# Changing a minibinder against a DUF1667 domain-containing protein

The target, a DUF1667 domain-containing protein: MSENENRTFICIQCPVGCTVLVERAGDAVRLSGNQCKRGEEYVMQELANPTRVLTTTIWIRHGTHPLLPVRSREEIRKELMKACVRELSRVHVEAPVKCGEVVHKNVGGTGIDVVATRSIERRNHEKIHPGD

The starting binder: SYTFEFDDNNAYFIIQADDGNSVIVAFAGPPNDETTKKILKKFGKALEEEFGHRPELAEAIEKLKEEGTVEAFEELAEAIREALS

A model of the two together, with the target as the first chain:
């Protein structure tokens, strides 16, 4: 038996973004709202195996900005988010980075790569001195 | 160390600071722009409860509550990282 008896989901299968109400009474599950075939399938997947796109920033060295926006290339199982976030908190990359570039591979052992969502140029380093 | 979690059915948010190392502010949600906007506004309201006593975060929290954009989230994330570091 799920913990909450009523849950509300926003369907993402079309631009309308229908709100779907999930009601649980014992083992019975009832869906209401704009329940098209794609919306019903979406909600049933969410109840069984929720997945999400991870969005965060990671450290970038020598960039015009110290933080690089990133996202997971694919949806990751929600249960793995804490491990993925912890792993990414320790990741540092070097500028420059182009939008779309893979900046971290196989996050959390998922086989899913993390990509940059913006380009960050290398900041001015005109005085690279050999003795520095 | 500090951890704040906000779990909404469509999204999960975490703010985590480790002693002497790093601060991360992340969310995991659907790629849909309209759904993300609604979720980010809800997150802004939850943050007001947790961080509303910090005047240095007030503007960023209000911006997130009003706009619900990824850009507002990123600005808030930077402000939180500065406040917790």
């Amino acid at each position: 038996m799920s913990e909450n008896e009523n849950r509300t989901f926003i369907c993402i299968q079309c631009p309308v973004g229908c709100t779907v109400l999930v009601e649980r009474a014992g083992d019975a599950v009832r869906l209401s709202g704009n329940q098209c075939k794609r919306g019903e399938e979406y909600v049933m997947q969410e109840l069984a195996n929720p997945t999400r796109v991870l969005t965060t920033t990671i450290w970038i060295r020598h960039g015009t900005h110290p933080l690089l926006p990133v996202r997971s290339r694919e949806e990751i199982r929600k249960e793995l988010m804490k491990a993925c976030v912890r792993e990414l908190s320790r990741v540092h990359v070097e500028a420059p980075v182009k939008c779309g570039e893979v900046v971290h591979k196989n996050v959390g052992g998922t086989g899913i790569d993390v990509v940059a969502t913006r380009s960050i140029e290398r900041r001015n380093h005109e005085k690279i001195h050999p003795g520095d | 160390s500090y951890t704040f979690e906000f779990d909404d059915n469509n999204a999960y948010f975490i703010i985590q600071a480790d002693d002497g190392n790093s601060v991360i502010v992340a969310f995991a949600g659907p790629p849909n722009d309209e759904t993300t906007k609604k979720i980010l506004k809800k997150f802004g309201k939850a943050l007001e409860e947790e961080f509303g006593h910090r005047p240095e975060l007030a503007e960023a929290i209000e911006k997130l509550k009003e706009e619900g954009t990824v850009e507002a989230f990123e600005e808030l994330a930077e402000a939180i990282r500065e406040a917790l570091s």

Every structure and binding outcome here is a computer prediction, not a measurement.

## Step 1: Y12V

Q: The binder's Tyr12, on strand 2, rests against target Met81 and Lys82. Suppose we swap in valine. Is that a predicted upgrade?

A: No, a downgrade, with no reliable placement on the target. Valine is probably too short to cover this helix as the ring does.

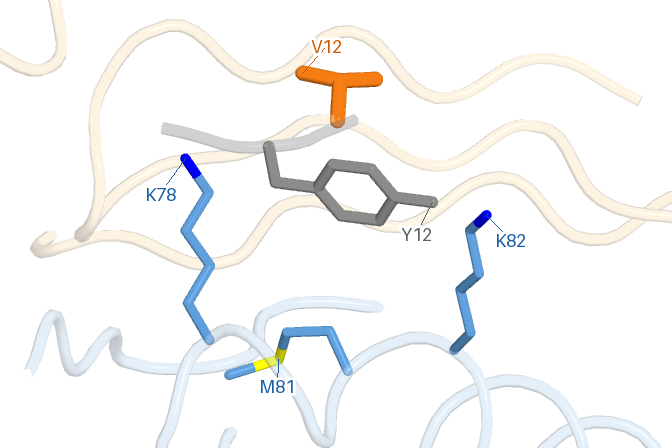
Y12V overlaid on the parent pose, with the old side chain gray, the new orange, and target Lys78, Met81 and Lys82 blue. Here and below, any dashes link polar atoms that lie close in one sampled model; some don't hold up in repeat predictions, and the text doesn't count them.

## Step 2: E5Y

Q: On binder strand 1, Glu5 forms a salt bridge with target Lys82. True or false: E5Y strengthens predicted binding.

A: False; it gets far weaker, and the docking becomes uncertain. Losing the charge pair is the likely cause.

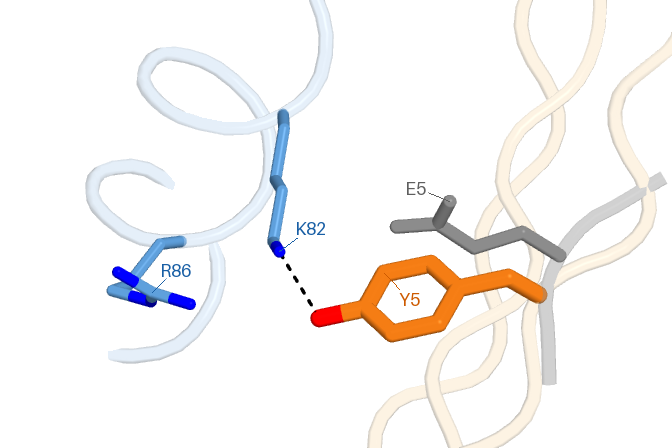
E5Y with target Lys82 and Arg86.

## Step 3: I14V+F27Y+A28Y

Q: In the binder's sheet, Ile14 touches target Val85, Phe27 pairs backbones with target Thr55, and Ala28 nestles against target Arg52, Leu54 and Met81. Is modelled binding better after I14V+F27Y+A28Y, or not?

A: Not. It is far worse, with no dependable pose. Tyrosine may overcrowd the alanine's niche, though no change is tested alone.

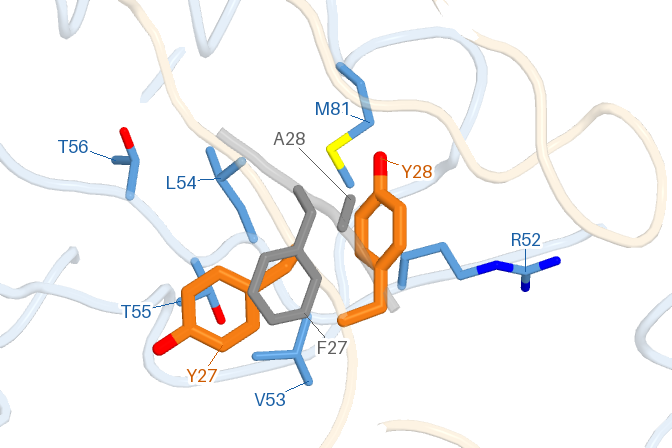
A28Y and F27Y overlaid on the parent pose, with target Arg52 through Thr56 and Met81.

## Step 4: A28S

Q: The binder's Ala28, on strand 3, faces target Arg52, Leu54 and Met81. Any predicted penalty from A28S?

A: Yes, a penalty, and the placement is unsure. A hydroxyl may be costly to bury in this largely greasy spot.

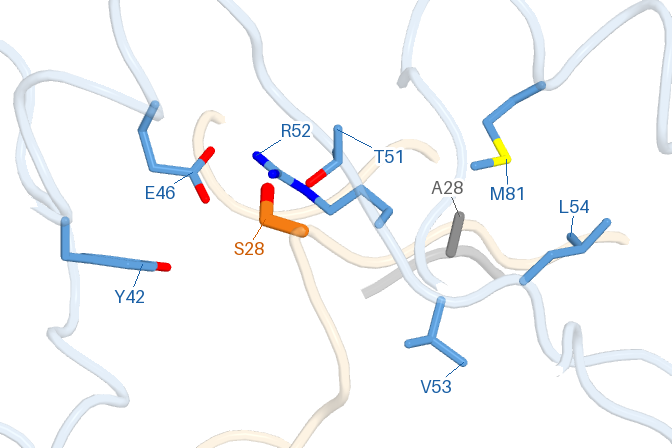
A28S overlaid on the parent pose, with target residues including Arg52, Leu54 and Met81.

## Step 5: P30L

Q: Pro30, in a binder loop, leans on target Ile12. Would you keep P30L or drop it?

A: Drop it; predicted binding suffers badly, and no convincing complex emerges. Proline's rigidity may shape the loop in a way leucine cannot.

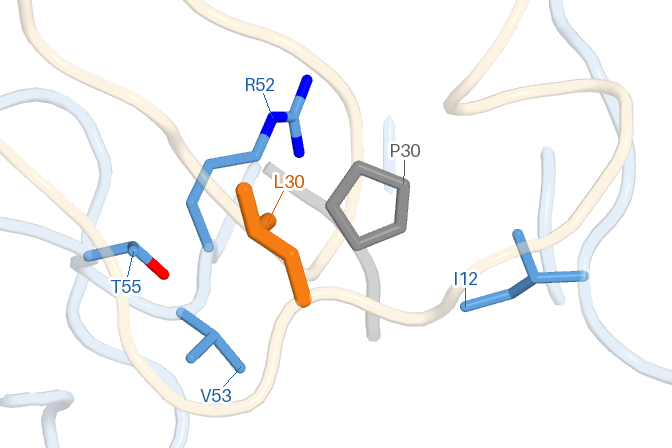
P30L overlaid on the parent pose, with target Ile12, Arg52, Val53 and Thr55.

## Step 6: E74V

Q: Glu74, on binder helix 3, touches target Pro69 and pairs with target Arg118. Is E74V predicted to bind more tightly or more loosely than the parent sequence?

A: More tightly, so it becomes the parent sequence. Val74 loses the salt bridge but still meets target Pro69, while binder Pro31 gains contact with target Glu75. A nonpolar neighbor may suit the target's proline ring better.

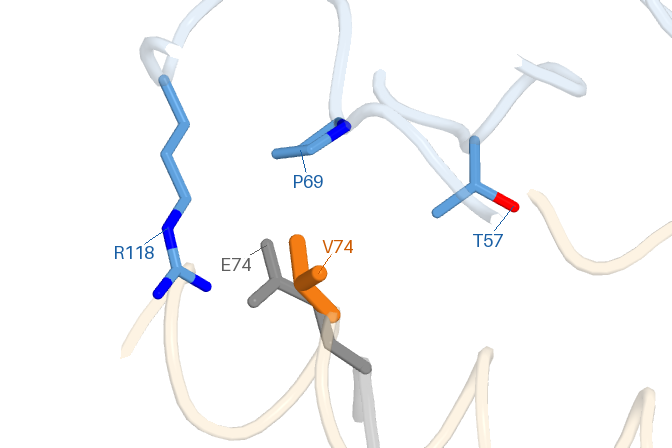
E74V with target Thr57, Pro69 and Arg118.

## Step 7: Q16S

Q: Gln16, on binder strand 2, only grazes target Arg86. Suppose serine replaces it. Is that a predicted upgrade?

A: No, more of a wash, and the parent sequence stays. Ser16 has no lasting target partner, suggesting the graze matters little. Binder Ala26 gains target Thr56, while binder Thr35 loses target Ile12.

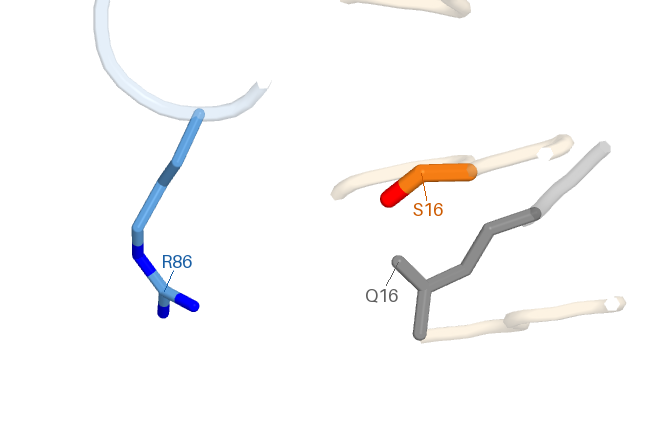
Q16S with target Arg86.

## Step 8: N9E+A11G+E82L

Q: The binder's loop residue Asn9 contacts target Arg7, Thr8, Phe9 and Arg52. Its Ala11 skims target Arg52, and its Glu82, on helix 3, has no regular target partner. True or false: N9E+A11G+E82L strengthens predicted binding.

A: True, it improves, and all three changes carry forward. Glu9 forms a salt bridge with target Arg7 and keeps its backbone bond to target Arg52, Gly11 stays peripheral, and Leu82 covers target Trp59 and Leu67. That hydrophobic contact plausibly helps, but the credit cannot be divided.

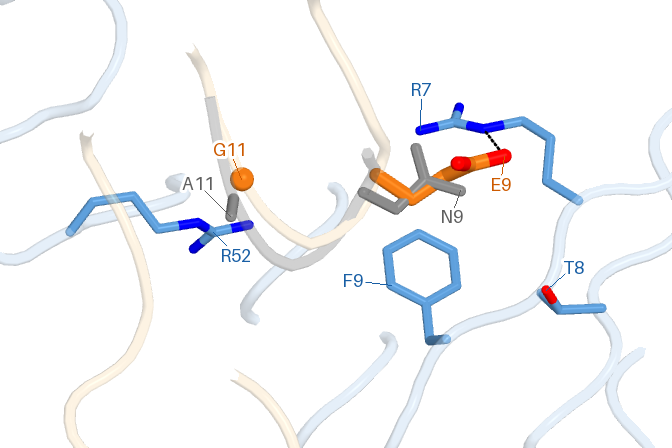
N9E and A11G with target Arg7, Thr8, Phe9 and Arg52.

## Step 9: F27V

Q: Phe27, on binder strand 3, shares a backbone hydrogen bond with target Thr55. Is computed binding better after F27V, or not?

A: Not. It is much worse, with no trustworthy pose. Valine could make the same bond, so that contact does not explain the loss; perhaps the larger side chain supports the binder's fold.

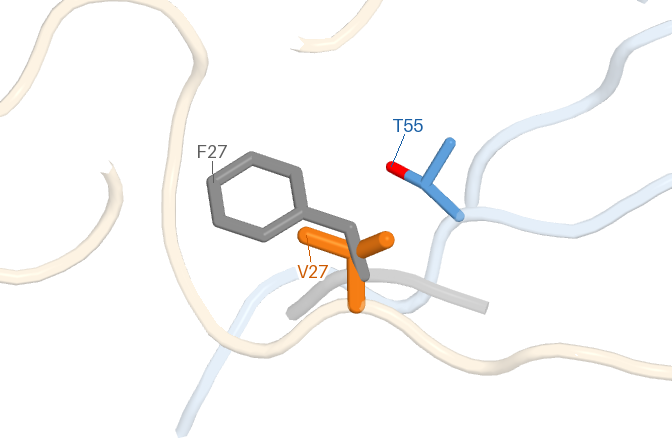
F27V with target Thr55.

## Step 10: D8Q+E78L+R81E

Q: Binder Asp8 brushes target Lys78. On binder helix 3, Glu78 meets target His65 and Leu67, while Arg81 hydrogen-bonds to target Thr57 and lies against target Trp59 and Leu67. Any predicted penalty from D8Q+E78L+R81E?

A: Yes, a heavy one, leaving the docking unresolved. Reversing the well-connected arginine's charge is a suspect, though the other changes may contribute.

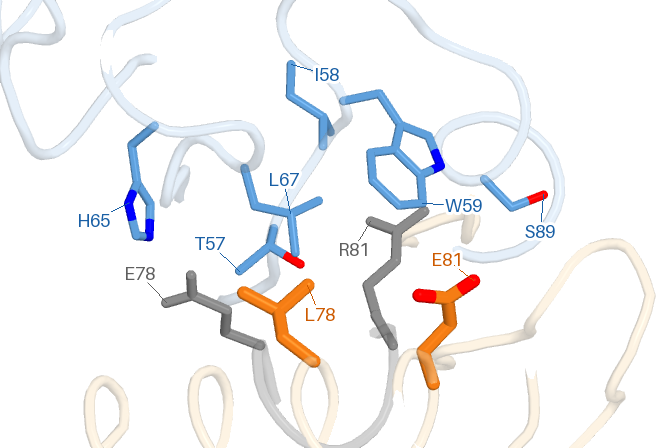
R81E and E78L overlaid on the parent pose, with target residues including Thr57, Trp59, His65 and Leu67.

## Step 11: A77M

Q: Ala77, on binder helix 3, just reaches target Thr57. Would you keep A77M or drop it?

A: Drop it; modelled binding falls sharply, and the placement is unreliable. There is probably no room for methionine between this helix and the target's strand.

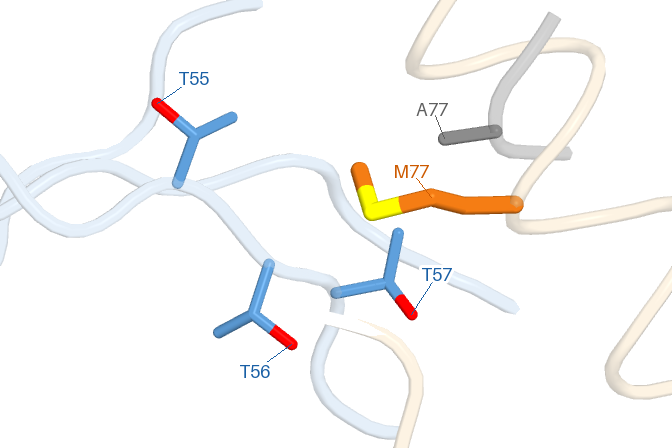
A77M with target Thr55, Thr56 and Thr57.

## Step 12: N32D

Q: Asn32, in a binder loop, sits against target Ile12. Should we expect N32D to bind more tightly or more loosely?

A: Far more tightly, by prediction, and it joins the parent sequence. Asp32 itself holds no consistent target contact, but binder Asp18 and Arg81 gain hydrogen bonds to target Ser89. The benefit may be indirect; local contacts do not explain it.

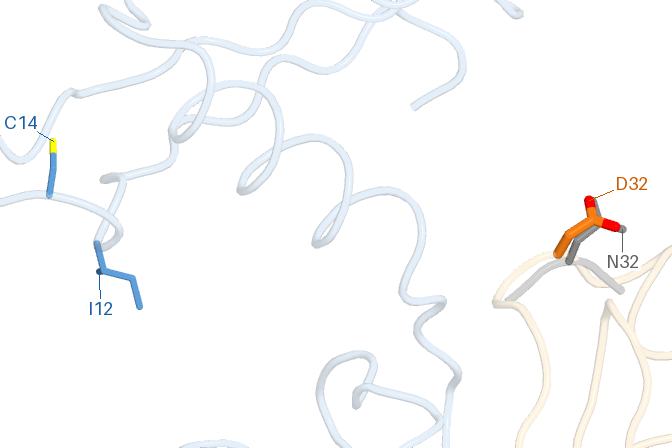
N32D with target Ile12 and Cys14.

## Step 13: I24N+P31K+I39R

Q: Ile24, on binder strand 3, fits against target Val85, Leu88 and Ser89. Binder Pro31 touches target Glu75, and binder Ile39 has no settled target contact. Suppose we make I24N+P31K+I39R. Is that a predicted upgrade?

A: No, a large downgrade. Asn24 hydrogen-bonds to target Thr56 and Val85 but loses Leu88, Lys31 meets target Val53, and Arg39 stays unengaged. Binder Leu82 also leaves its patch. Burying a polar group at position 24 may hurt, though it is not isolated.

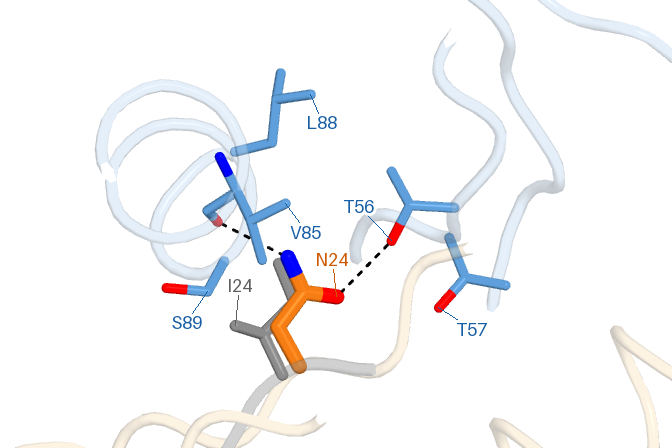
I24N in the variant's pose, with target Thr56, Thr57, Val85, Leu88 and Ser89.

## Step 14: D18K

Q: Asp18, on binder strand 2, hydrogen-bonds to target Ser89. True or false: D18K strengthens predicted binding.

A: False; it gets far weaker. Lys18 finds no stable partner, and binder Arg81 also lets go of target Ser89. The target's nearby arginines may repel the lysine.

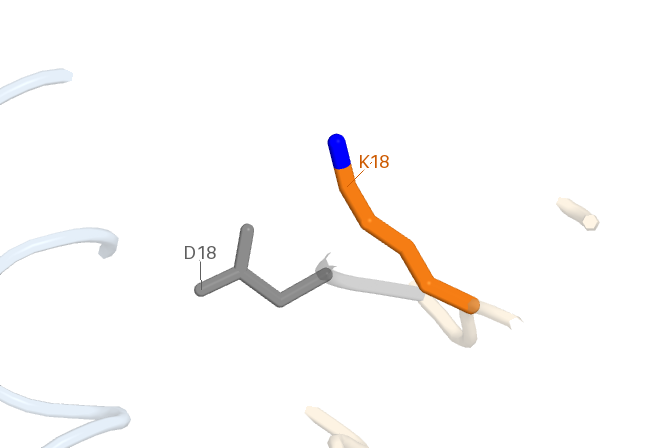
D18K in the variant's pose, with no target residue close enough to draw.

## Step 15: D18E

Q: Start again from binder Asp18, bonded to target Ser89. Is predicted binding better after D18E, or not?

A: Not better; about unchanged, so aspartate stays. Glu18 trades that bond for a salt bridge with target Arg86. Taken with D18K, this suggests charge matters more than exact length.

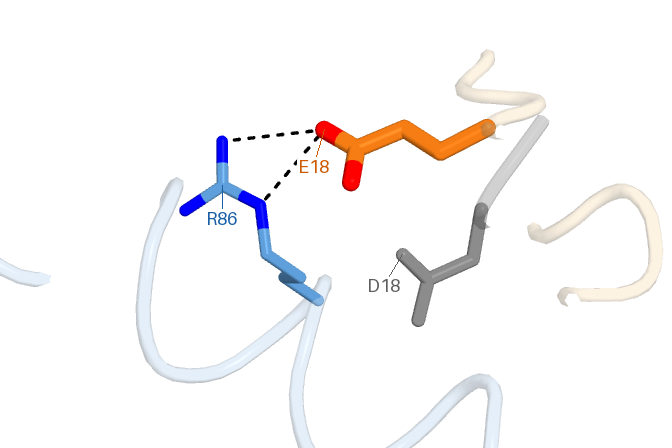
D18E in the variant's pose, with target Arg86.

## Step 16: E9Q+S22M+P30D

Q: The backbone of binder Glu9 bonds to target Arg52, which binder Pro30 lightly touches. Binder Ser22 skims target Trp59 and Ser89. Any predicted penalty from E9Q+S22M+P30D?

A: Yes, a large one. Gln9 keeps the backbone bond, Met22 makes no lasting contact, and Asp30 pairs with target Arg71, but binder Asp18, Pro31 and Leu82 lose contacts. As with P30L, removing proline may be costly, though the three effects are entangled.

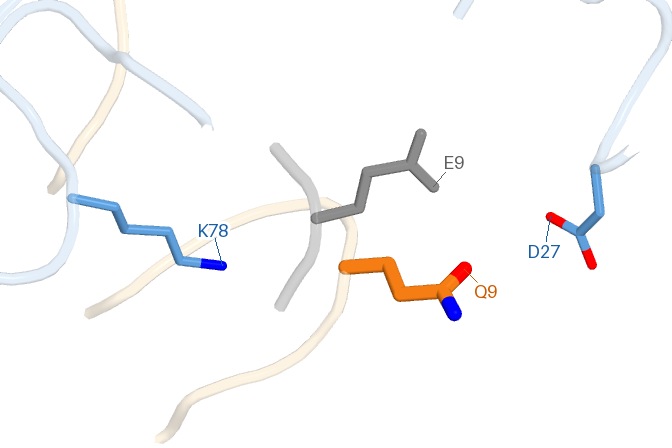
E9Q in the variant's pose, with target Asp27 and Lys78.

## Step 17: E9R+Q16M+F27M

Q: Binder Glu9 and Phe27 make backbone bonds to target Arg52 and Thr55 respectively, and binder Gln16 grazes target Lys82, Val85 and Arg86. Would you keep E9R+Q16M+F27M or drop it?

A: Drop it; predicted binding suffers. Both backbone bonds survive, Met16 settles against target Val85 and Arg86, and Met27 against target Thr55, but binder Asp18 loses target Ser89. Arg9 may be unwelcome near the target's basic residues, although the contacts leave the cause open.

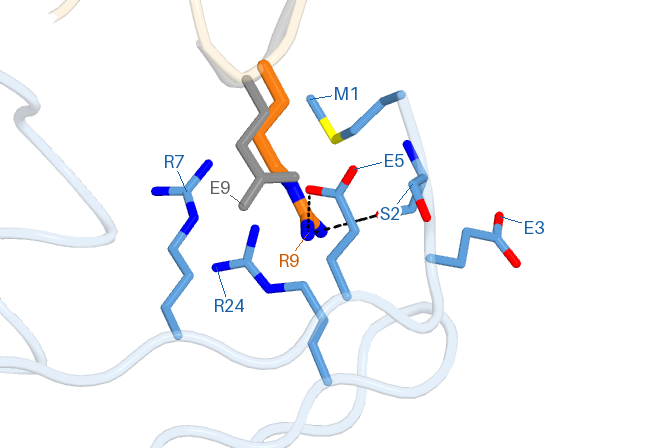
E9R in the variant's pose, with target residues including Glu5, Arg7 and Arg24.

## What this target wants

The best design carries N9E+A11G+N32D+E74V+E82L and is predicted to bind far better than the start, with a confidently modelled interface.

Its sequence: SYTFEFDDENGYFIIQADDGNSVIVAFAGPPDDETTKKILKKFGKALEEEFGHRPELAEAIEKLKEEGTVEAFVELAEAIRLALS

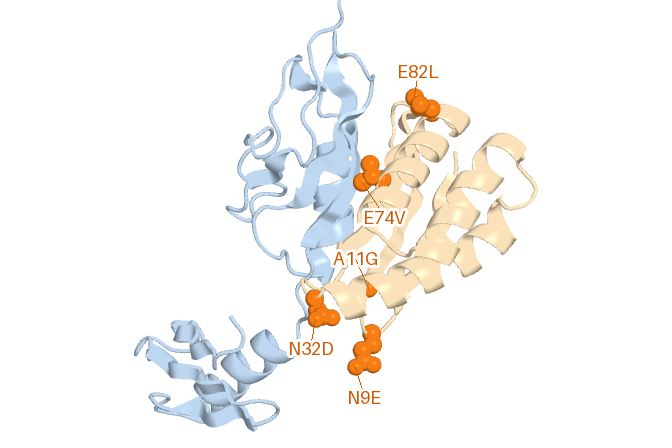
The final complex, with the target pale blue, the binder pale orange and the changed side chains as orange spheres.

The predictions favor a binder strand whose backbone, at positions 25, 27 and 29, bonds to target Thr56, Thr55 and Val53. Beside it, binder Tyr12, Ile14 and Ile24 lay bulky, largely nonpolar side chains on the target's helix from Met81 to Ser89. Acidic residues at binder positions 5 and 18 suit that helix's basic surface.

On binder helix 3, the favored design sets Val74 against target Pro69, and Arg81 and Leu82 against target Trp59 and Leu67. The predictions also prefer the binder's Phe27, Pro30 and Asp32, with small alanines at 28 and 77.

They argue against shrinking binder residues 12 or 27 to valine, a polar group at 28, bulk at 77, replacing Pro30, removing the charge at 5 or reversing it at 18.